User: An exposed phenylalanine sits among the helices of a site on an ECF-subfamily RNA polymerase sigma-70 factor from Chitinophaga. How does this 83-residue minibinder meet it?

Target: MELLDRIRQGDEAAFGNFFDEHHANLFFFFRKKTGSDFLAEELVQLTFIKLWNNRHGLNLAVALPVQLFRIARTTLIDKLRTEAVANKRMDALSEALETTVATPSLYEEKEVMERLHAAINKLPPARRTIFRMNRLEGFTHKEIAHHLNISPRTVEHQISHAVRQLLQWLF

Starting binder: MDYEKIYNEVMKVKNAKELKEYFDRVIEEILEKVNSSEVLDDIVFFTKLLPTPTDPERLKVLLEFQDRVEELLEEKEEEEANQ

Computed backbone of the complex, before any changes:
């Protein structure tokens, strides 16, 4: 029975073998495209999750590695588009944060600031502290890591999660 | 680039000379149509998904093809870095 047929039928062991065969090549492909170990790991996981979740719709006339290649490329493209949108929203968030810190203003700006403050207060306490140190108080990731005695990778993760939560709650 | 066609031809071709002639044509298509390292990166990745031949002669041909595409990528990356 061919690999594609076994995977379509829900054979987790066959899928795991396919994952083991290709995941390293996917990681290096995504790492080269994105410049980020974290994004590359996420994209590998997303690619294989998409393949598994859509296994019943796989085209039996197309070799599975070709379908993996297509899913990997579309997953990368979709992630890069989402990041471009997030960067525009990040610029808007950064502008709002500067307004919040710098000066009080009109009723409309006050309402935006109140929504922003409320969203920040919904962050888990440790994440909120790290976000405030970086975005409101201007500490670098390295300075925060040193001050809090945690890894810079942990600081980056916390800030990334904070931004994602704020964007979800505000937009 | 028609990646599905390339995959199918590698599966179909059993003769190493014929496979080399096919890969030479794929290289010509790359040279004519591919103008960016981003697309060459995609092609390099795709070549590593191709089926691995069990015989030494076709395996050598595949490895030489992979090396040639990587050389094209390196040349394009160097060219783009100097722009």
């Amino acid at each position: 029975m061919e690999l594609l047929d076994r995977i379509r039928q829900g054979d987790e062991a066959a899928f795991g073998n396919f994952f083991d065969e290709h995941h390293a090549n996917l990681f290096f492909f995504f790492r080269k495209k994105t410049g980020s170990d974290f994004l590359a790991e996420e994209l590998v996981q997303l690619t294989f999750i998409k393949l598994w979740n859509n296994r019943h719709g796989l085209n039996l006339a197309v070799a599975l590695p070709v379908q993996l290649f297509r899913i990997a490329r579309t997953t990368l493209i979709d992630k890069l588009r989402t990041e471009a949108v997030a960067n525009k929203r990040m610029d808007a968030l950064s502008e709002a944060l500067e307004t919040t810190v710098a000066t009080p203003s009109l009723y409309e700006e006050k309402e935006v600031m109140e929504r922003l403050h409320a969203a920040i207060n919904k962050l888990p306490p440790a994440r909120r502290t790290i976000f405030r140190m970086n975005r409101l108080e201007g500490f670098t990731h390295k300075e925060i890591a040193h001050h809090l005695n945690i890894s810079p990778r942990t600081v980056e993760h916390q800030i990334s999660h904070a931004v994602r939560q704020l964007l979800q709650w505000l937009f | 680039m028609d990646y599905e066609k390339i995959y199918n031809e590698v599966m179909k071709v059993k003769n190493a000379k014929e496979l080399k002639e096919y890969f030479d044509r794929v290289i010509e298509e790359i040279l004519e149509k591919v103008n960016s390292s981003e697309v060459l990166d995609d092609i390099v990745f795709f070549t590593k998904l191709l089926p691995t031949p069990t015989d030494p002669e076709r395996l050598k041909v595949l490895l030489e093809f992979q090396d040639r595409v990587e050389e094209l990528l390196e040349e394009k990356e160097e060219e783009e870095a100097n722009q």

Expert: The complexes here are all modelled, so structures and binding outcomes alike are predictions, not measurements. That phenylalanine is target Phe69, surrounded by binder Tyr3 from helix 1 and Phe45, Phe46 and Leu49 from helix 3. Nearby, acidic binder residues pair with target Lys32, Lys33, Arg70 and Arg73.

User: Suppose p.Phe45Ser is introduced into the binder. What happens to binding?

Expert: It probably weakens. Binder Phe45 lies against target Asn25, Leu26, Phe29 and Phe69, and with serine no reliable pose emerges. A small polar side chain presumably leaves this largely hydrophobic patch uncovered.

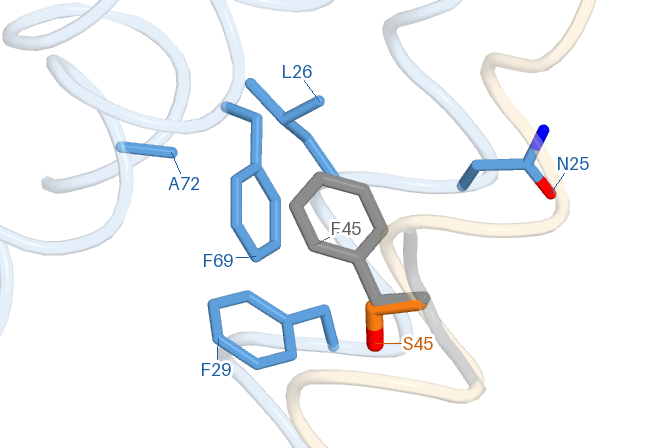
The p.Phe45Ser swap on the earlier pose, with the old side chain gray, the new one orange and target residues, including Phe29 and Phe69, blue. Here and below, any dashes link polar atoms that lie close in one sampled model; the text counts only contacts that most of the models share.

User: Will the target be bound less tightly after p.Leu49Arg?

Expert: Yes, far less tightly, by prediction. Binder Leu49 nestles among target His22, Pro65 and Phe69, whereas the arginine variant cannot be placed with confidence. Burying a long, charged side chain there is probably costly.

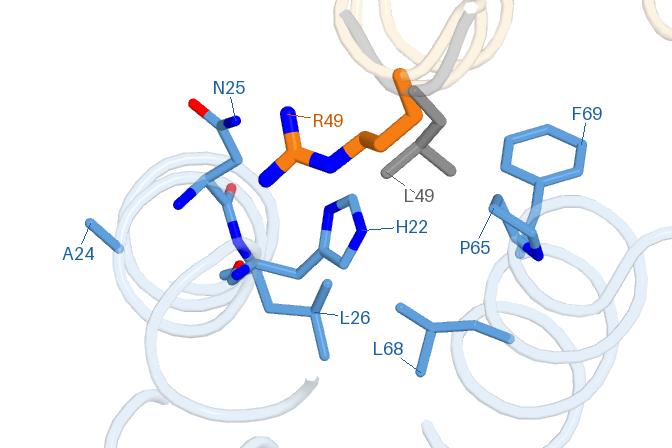
The p.Leu49Arg swap on the earlier pose, near target His22, Pro65 and Phe69.

User: Summarise what p.Glu38Asp does to binding.

Expert: Enhanced binding is predicted, making this the best design so far. On binder helix 3, Glu38 makes a backbone hydrogen bond with target Lys33. Aspartate keeps it and adds a salt bridge to that lysine, perhaps because the shorter chain positions its charge better.

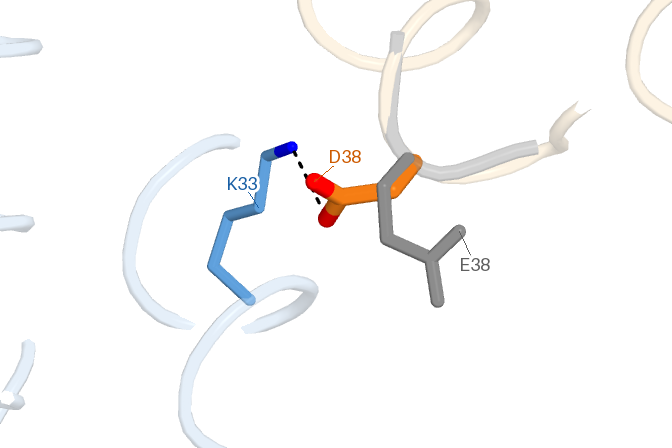
The p.Glu38Asp swap beside target Lys33.

User: Does p.Tyr7Phe enhance binding?

Expert: No, it reduces predicted binding. Either ring at this helix 1 position rests on target Ala63, Pro65 and Val66, but the pose shifts with phenylalanine. The tyrosine hydroxyl seems to matter, though the contacts do not show why.

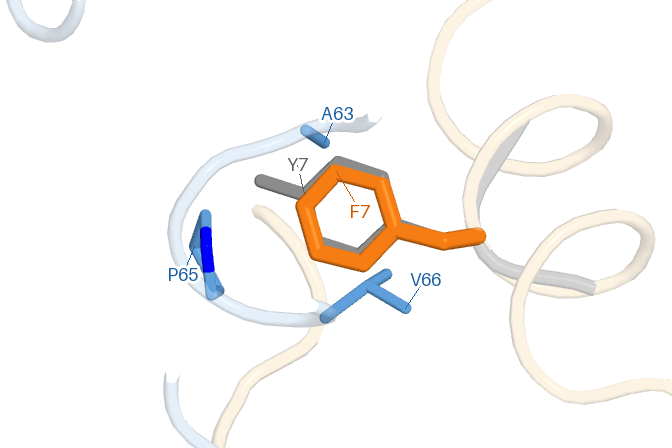
The p.Tyr7Phe swap in the new pose, with target Ala63, Pro65 and Val66.

User: Is it correct that p.Asp41Glu outperforms the best design so far?

Expert: Correct; it is predicted to bind better, and the swap is kept. Binder Asp41, on helix 3, touches target Lys32 and forms a salt bridge with it. Glutamate lies along both Lys32 and Lys33 and moves the bridge to Lys33. Its extra methylene plausibly supplies the reach.

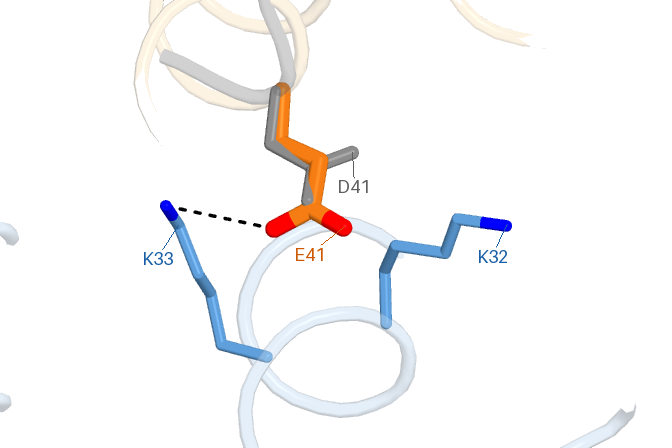
The p.Asp41Glu swap in the new pose, with target Lys32 and Lys33.

User: Suppose the binder takes p.Tyr7Asn + p.Glu77Leu + p.Gln83Arg. What happens?

Expert: Binding probably weakens greatly, and the model finds no dependable pose. The binder loses the ring that covers target Ala63, Pro65 and Val66, and the helix 4 acid that pairs with target Lys32. Its terminal Gln83 has no lasting contact to lose. Either loss could hurt, but the swaps cannot be separated here.

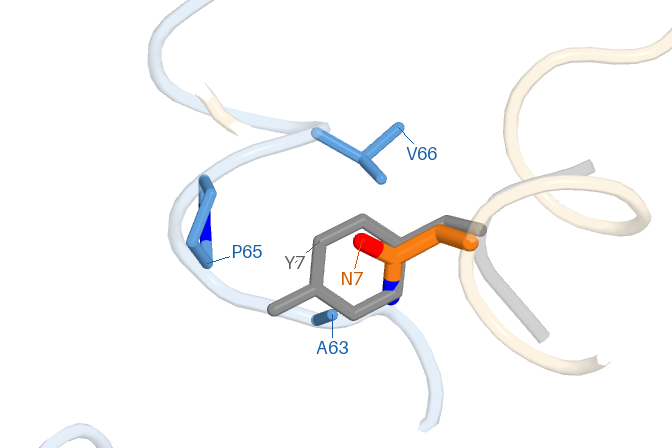
The p.Tyr7Asn swap on the earlier pose, near target Ala63, Pro65 and Val66.

User: Will the target be held less tightly after p.Leu49Phe + p.Asn82Gln + p.Gln83Val?

Expert: Yes, much less tightly in the model. Where leucine meets target His22, Pro65 and Phe69, the new ring meets Leu26, Leu68 and Phe69. The pose shifts, and binder Asp42 loses its contact with target Phe69. Binder positions 82 and 83 make no steady contact before or after, so excess bulk at 49 is a plausible but unisolated cause.

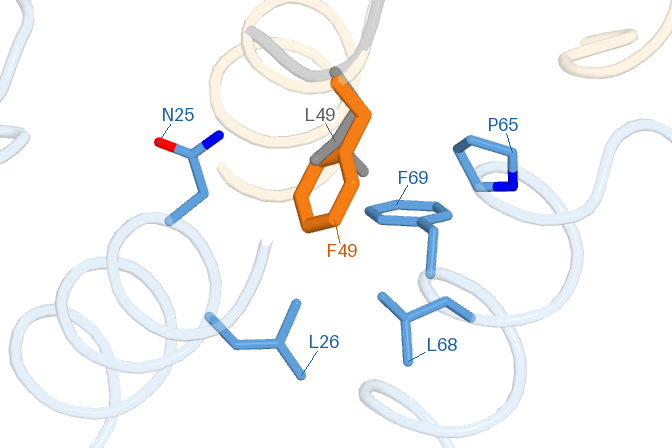
The p.Leu49Phe swap in the new pose, with target Leu26, Leu68 and Phe69.

User: Summarise the consequence of p.Phe46Lys + p.Leu49Val + p.Glu80Ser.

Expert: Sharply reduced binding is predicted, with no trustworthy pose. Binder Phe46 and Leu49 both press on target Phe69, while binder Glu80 has no stable partner on the target. Adding a charge and shortening a hydrophobic side chain may together disrupt the enclosure of Phe69, though each swap's share is unknown.

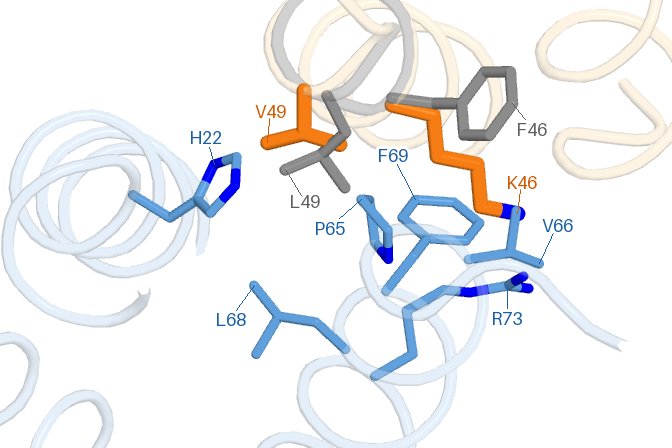
The p.Phe46Lys + p.Leu49Val swaps on the earlier pose, near target His22, Pro65 and Phe69.

User: Does p.Leu63Glu enhance binding?

Expert: Yes, it enhances predicted binding and is carried forward. Neither leucine nor glutamate at this position on binder helix 4 steadily touches the target, so the contacts do not explain the gain. Extra negative charge might suit the basic site.

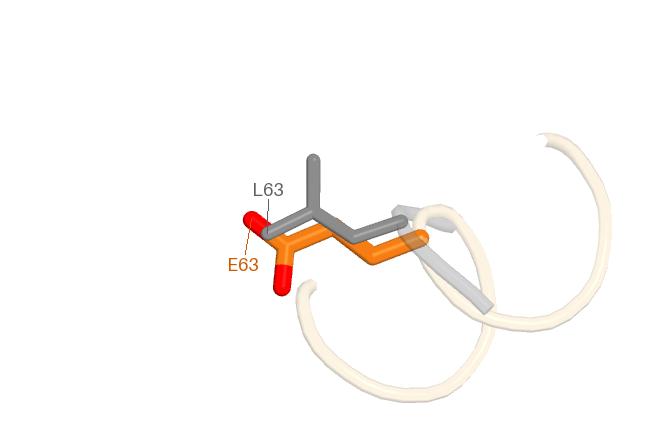
The p.Leu63Glu swap, with no target residue close enough to draw.

User: Is it correct that p.Leu31Lys + p.Thr54Glu + p.Arg58Met outperforms the best design so far?

Expert: Correct; its computed binding is better, and all three swaps stay. They sit in binder helix 2, a loop and helix 4, respectively, without lasting target contacts before or after. The interface offers no explanation, and no single swap can take the credit.

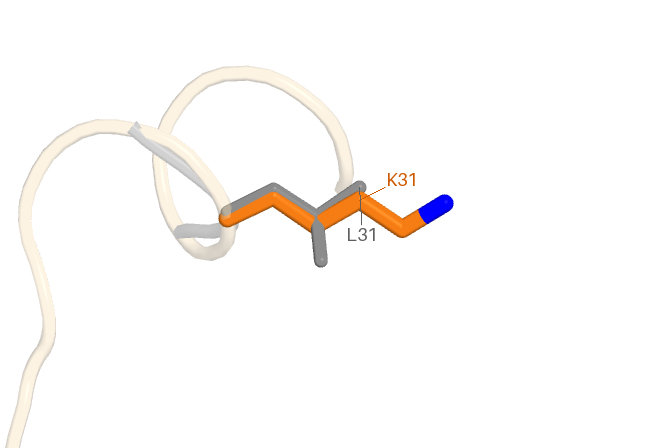
The p.Leu31Lys swap, with no target residue near enough to show.

User: Suppose p.Glu41Asp now restores the original residue. What happens?

Expert: Binding probably weakens, so glutamate stays. Aspartate still touches target Lys32 and Lys33, but its salt bridge returns to Lys32. This agrees with the forward swap and suggests that the longer acid's pairing with Lys33 is what helps.

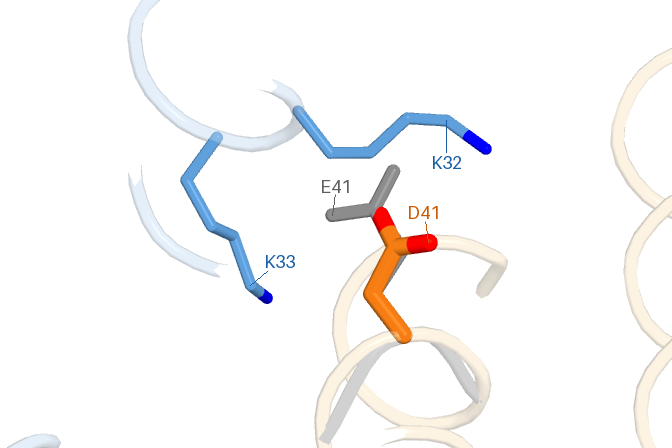
The p.Glu41Asp swap in the new pose, with target Lys32 and Lys33.

User: Will the target be bound less tightly after p.Asp38Gln?

Expert: Yes, far weaker binding is expected. In the best design so far, binder Asp38 retains only its backbone hydrogen bond with target Lys33, and glutamine leaves the pose uncertain. Losing negative charge near the lysine may contribute, but that bond alone does not explain so large a drop.

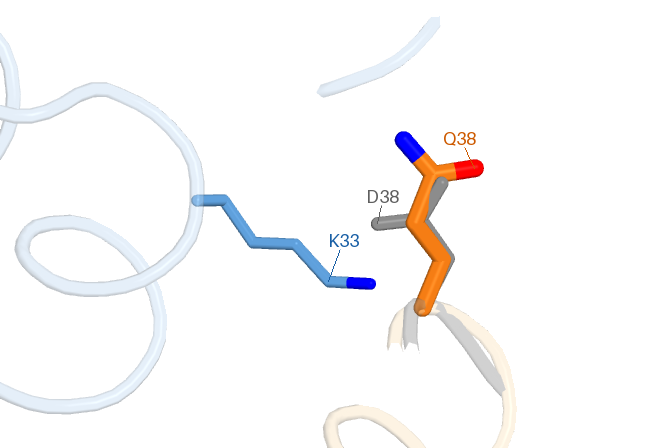
The p.Asp38Gln swap on the earlier pose, beside target Lys33.

User: Summarise the effect of p.Phe45Leu.

Expert: Greatly reduced binding is predicted. The binder adopts a different pose, with Leu45 against target Val112, Arg115, Leu116, Leu170 and Phe171, instead of the patch around Phe29 and Phe69. Hydrophobicity alone apparently cannot hold the original site, which may need a broad, flat ring.

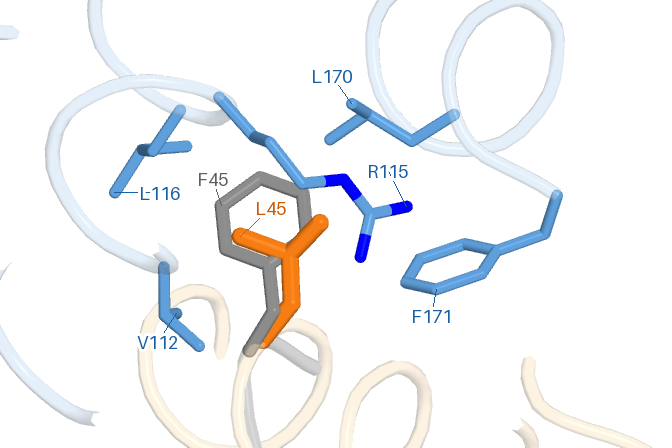
The p.Phe45Leu swap in the new pose, with target Val112, Arg115, Leu116, Leu170 and Phe171.

User: Does p.Glu4Asp + p.Tyr7Phe + p.Glu41Arg enhance binding?

Expert: No, predicted binding falls steeply, and no convincing pose remains. Binder Glu4 touches target Val62 and pairs with Arg70, which a shorter acid may struggle to reach. Arginine at binder position 41 puts positive charge beside target Lys32 and Lys33. The p.Tyr7Phe swap is already unfavorable alone, but the other two are not isolated.

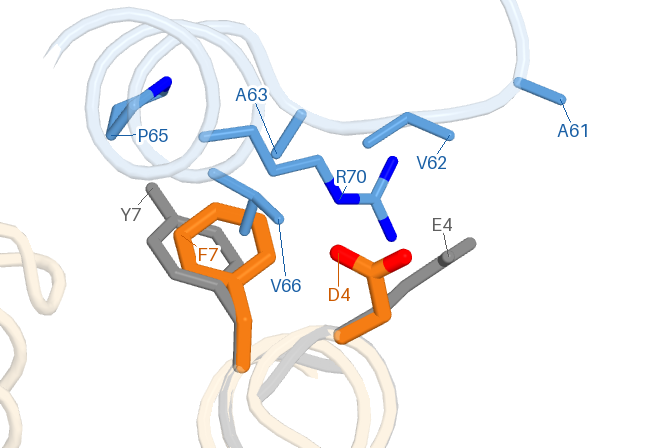
The p.Glu4Asp + p.Tyr7Phe swaps on the earlier pose, near target Val62, Pro65 and Arg70.

User: Is it correct that p.Asp38Phe outperforms the best design so far?

Expert: Incorrect; it is predicted to underperform. Phenylalanine preserves the backbone hydrogen bond with target Lys33 and also leans against that residue. This packing may partly offset the missing charge, which would fit a smaller loss than with glutamine.

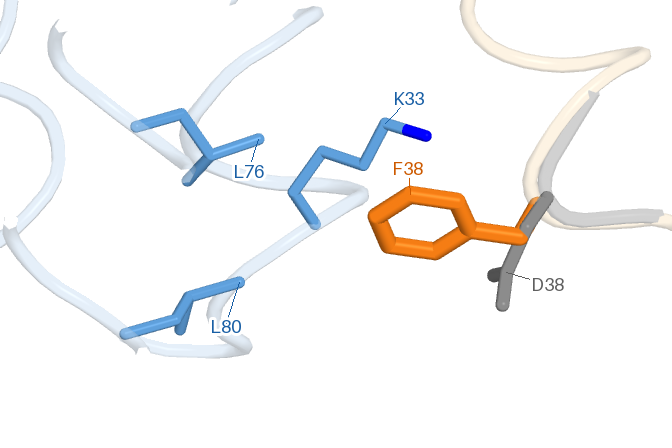
The p.Asp38Phe swap with target Lys33, Leu76 and Leu80.

User: Suppose p.Asp42Asn is introduced. What happens to binding?

Expert: It probably weakens a great deal. Binder Asp42, on helix 3, forms salt bridges with target Lys33 and Arg73 and touches Phe69. Asparagine is similar in size but neutral, and gives no reliable pose, which points to the charge as the important feature.

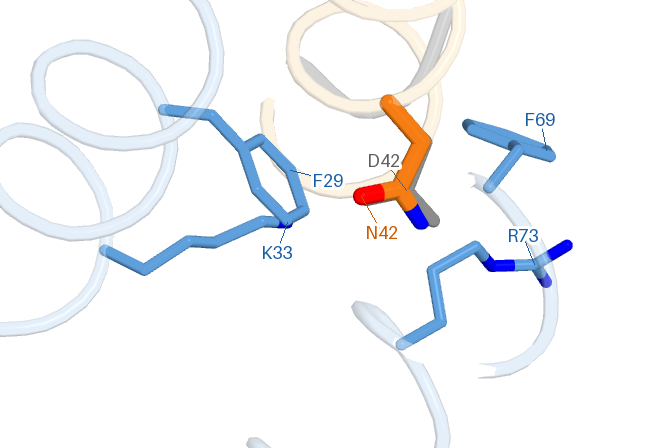
The p.Asp42Asn swap on the earlier pose, near target Lys33, Phe69 and Arg73.

User: Will the target be bound less tightly after p.Tyr7Glu + p.Asp38Glu + p.Asp42His?

Expert: Yes, far less tightly by prediction, with the binder's placement unresolved. An acid replaces the ring on target Ala63, Pro65 and Val66, the acid beside target Lys33 lengthens again, and the one bridging Lys33 and Arg73 disappears. Single swaps show that each position is sensitive, so all may contribute.

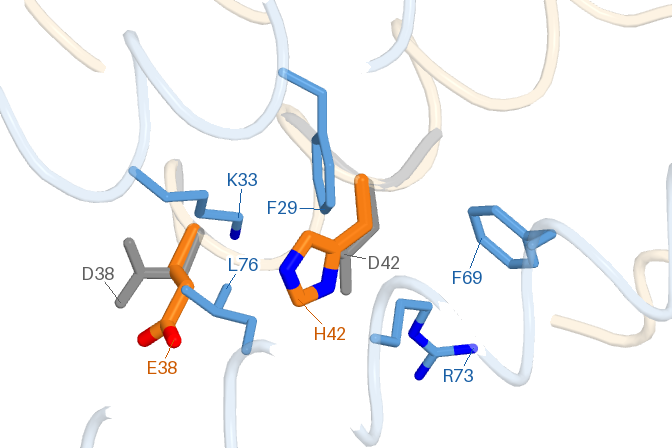
The p.Asp38Glu + p.Asp42His swaps on the earlier pose, near target Lys33, Phe69 and Arg73.

User: Summarise the binding consequence of p.Phe45His.

Expert: Much weaker binding is predicted. Histidine still meets target Asn25, Leu26, Phe29 and Phe69, but binder Glu41 no longer rests against target Lys33, nor binder Asp42 against target Phe69. The smaller, more polar ring probably fits the patch less well and loosens its neighbors on helix 3.

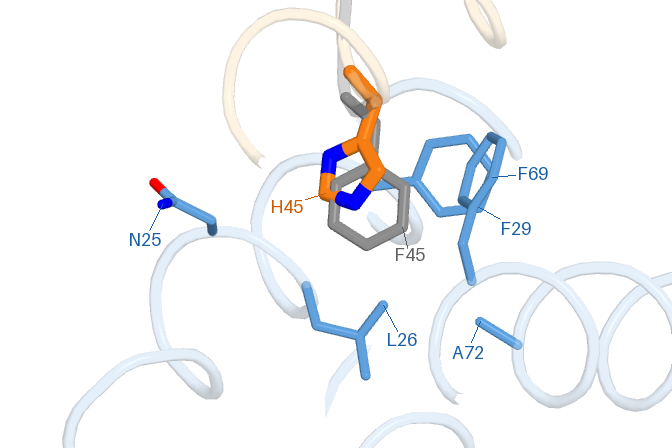
The p.Phe45His swap with target Asn25, Leu26, Phe29 and Phe69.

User: Which design is best overall?

Expert: The one carrying p.Leu31Lys + p.Glu38Asp + p.Asp41Glu + p.Thr54Glu + p.Arg58Met + p.Leu63Glu. It is predicted to bind far better than the starting binder, with a confidently modelled interface.

Final binder: MDYEKIYNEVMKVKNAKELKEYFDRVIEEIKEKVNSSDVLEDIVFFTKLLPTPEDPEMLKVLEEFQDRVEELLEEKEEEEANQ

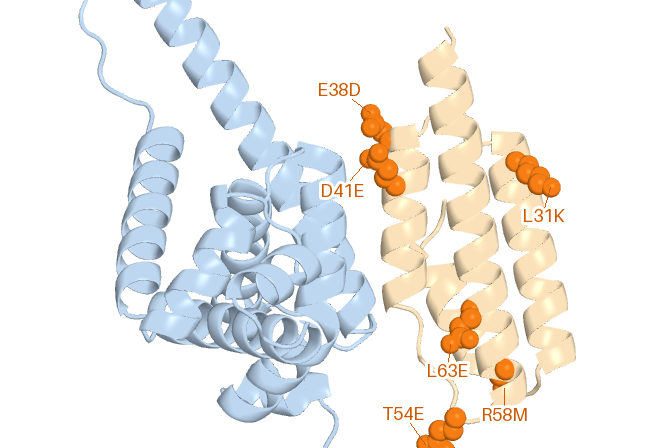
The final complex, with the target pale blue, the binder pale orange and side chains that differ from the start as orange spheres.

User: What does this target want from a binder?

Expert: The predictions favor a closely fitted hydrophobic center around target Phe69, with phenylalanine at binder position 45 and leucine at 49. Binder Tyr3 and Phe46 complete that cluster, though neither is varied alone. At binder position 7, tyrosine is preferred against target Ala63, Pro65 and Val66.

Around this center, they favor acids: binder Asp38 and Glu41 near target Lys33, where side-chain length matters, and binder Asp42 between target Lys33 and Arg73. Binder Glu4 and Glu77 add salt bridges to target Arg70 and Lys32, whose separate value is unknown. Swaps away from the interface can also help, for reasons the contacts leave open.

The predictions argue against smaller or more polar residues at binder position 45, arginine and probably a change of size at 49, removing the hydroxyl at 7, and neutralizing the acid at 38 or 42.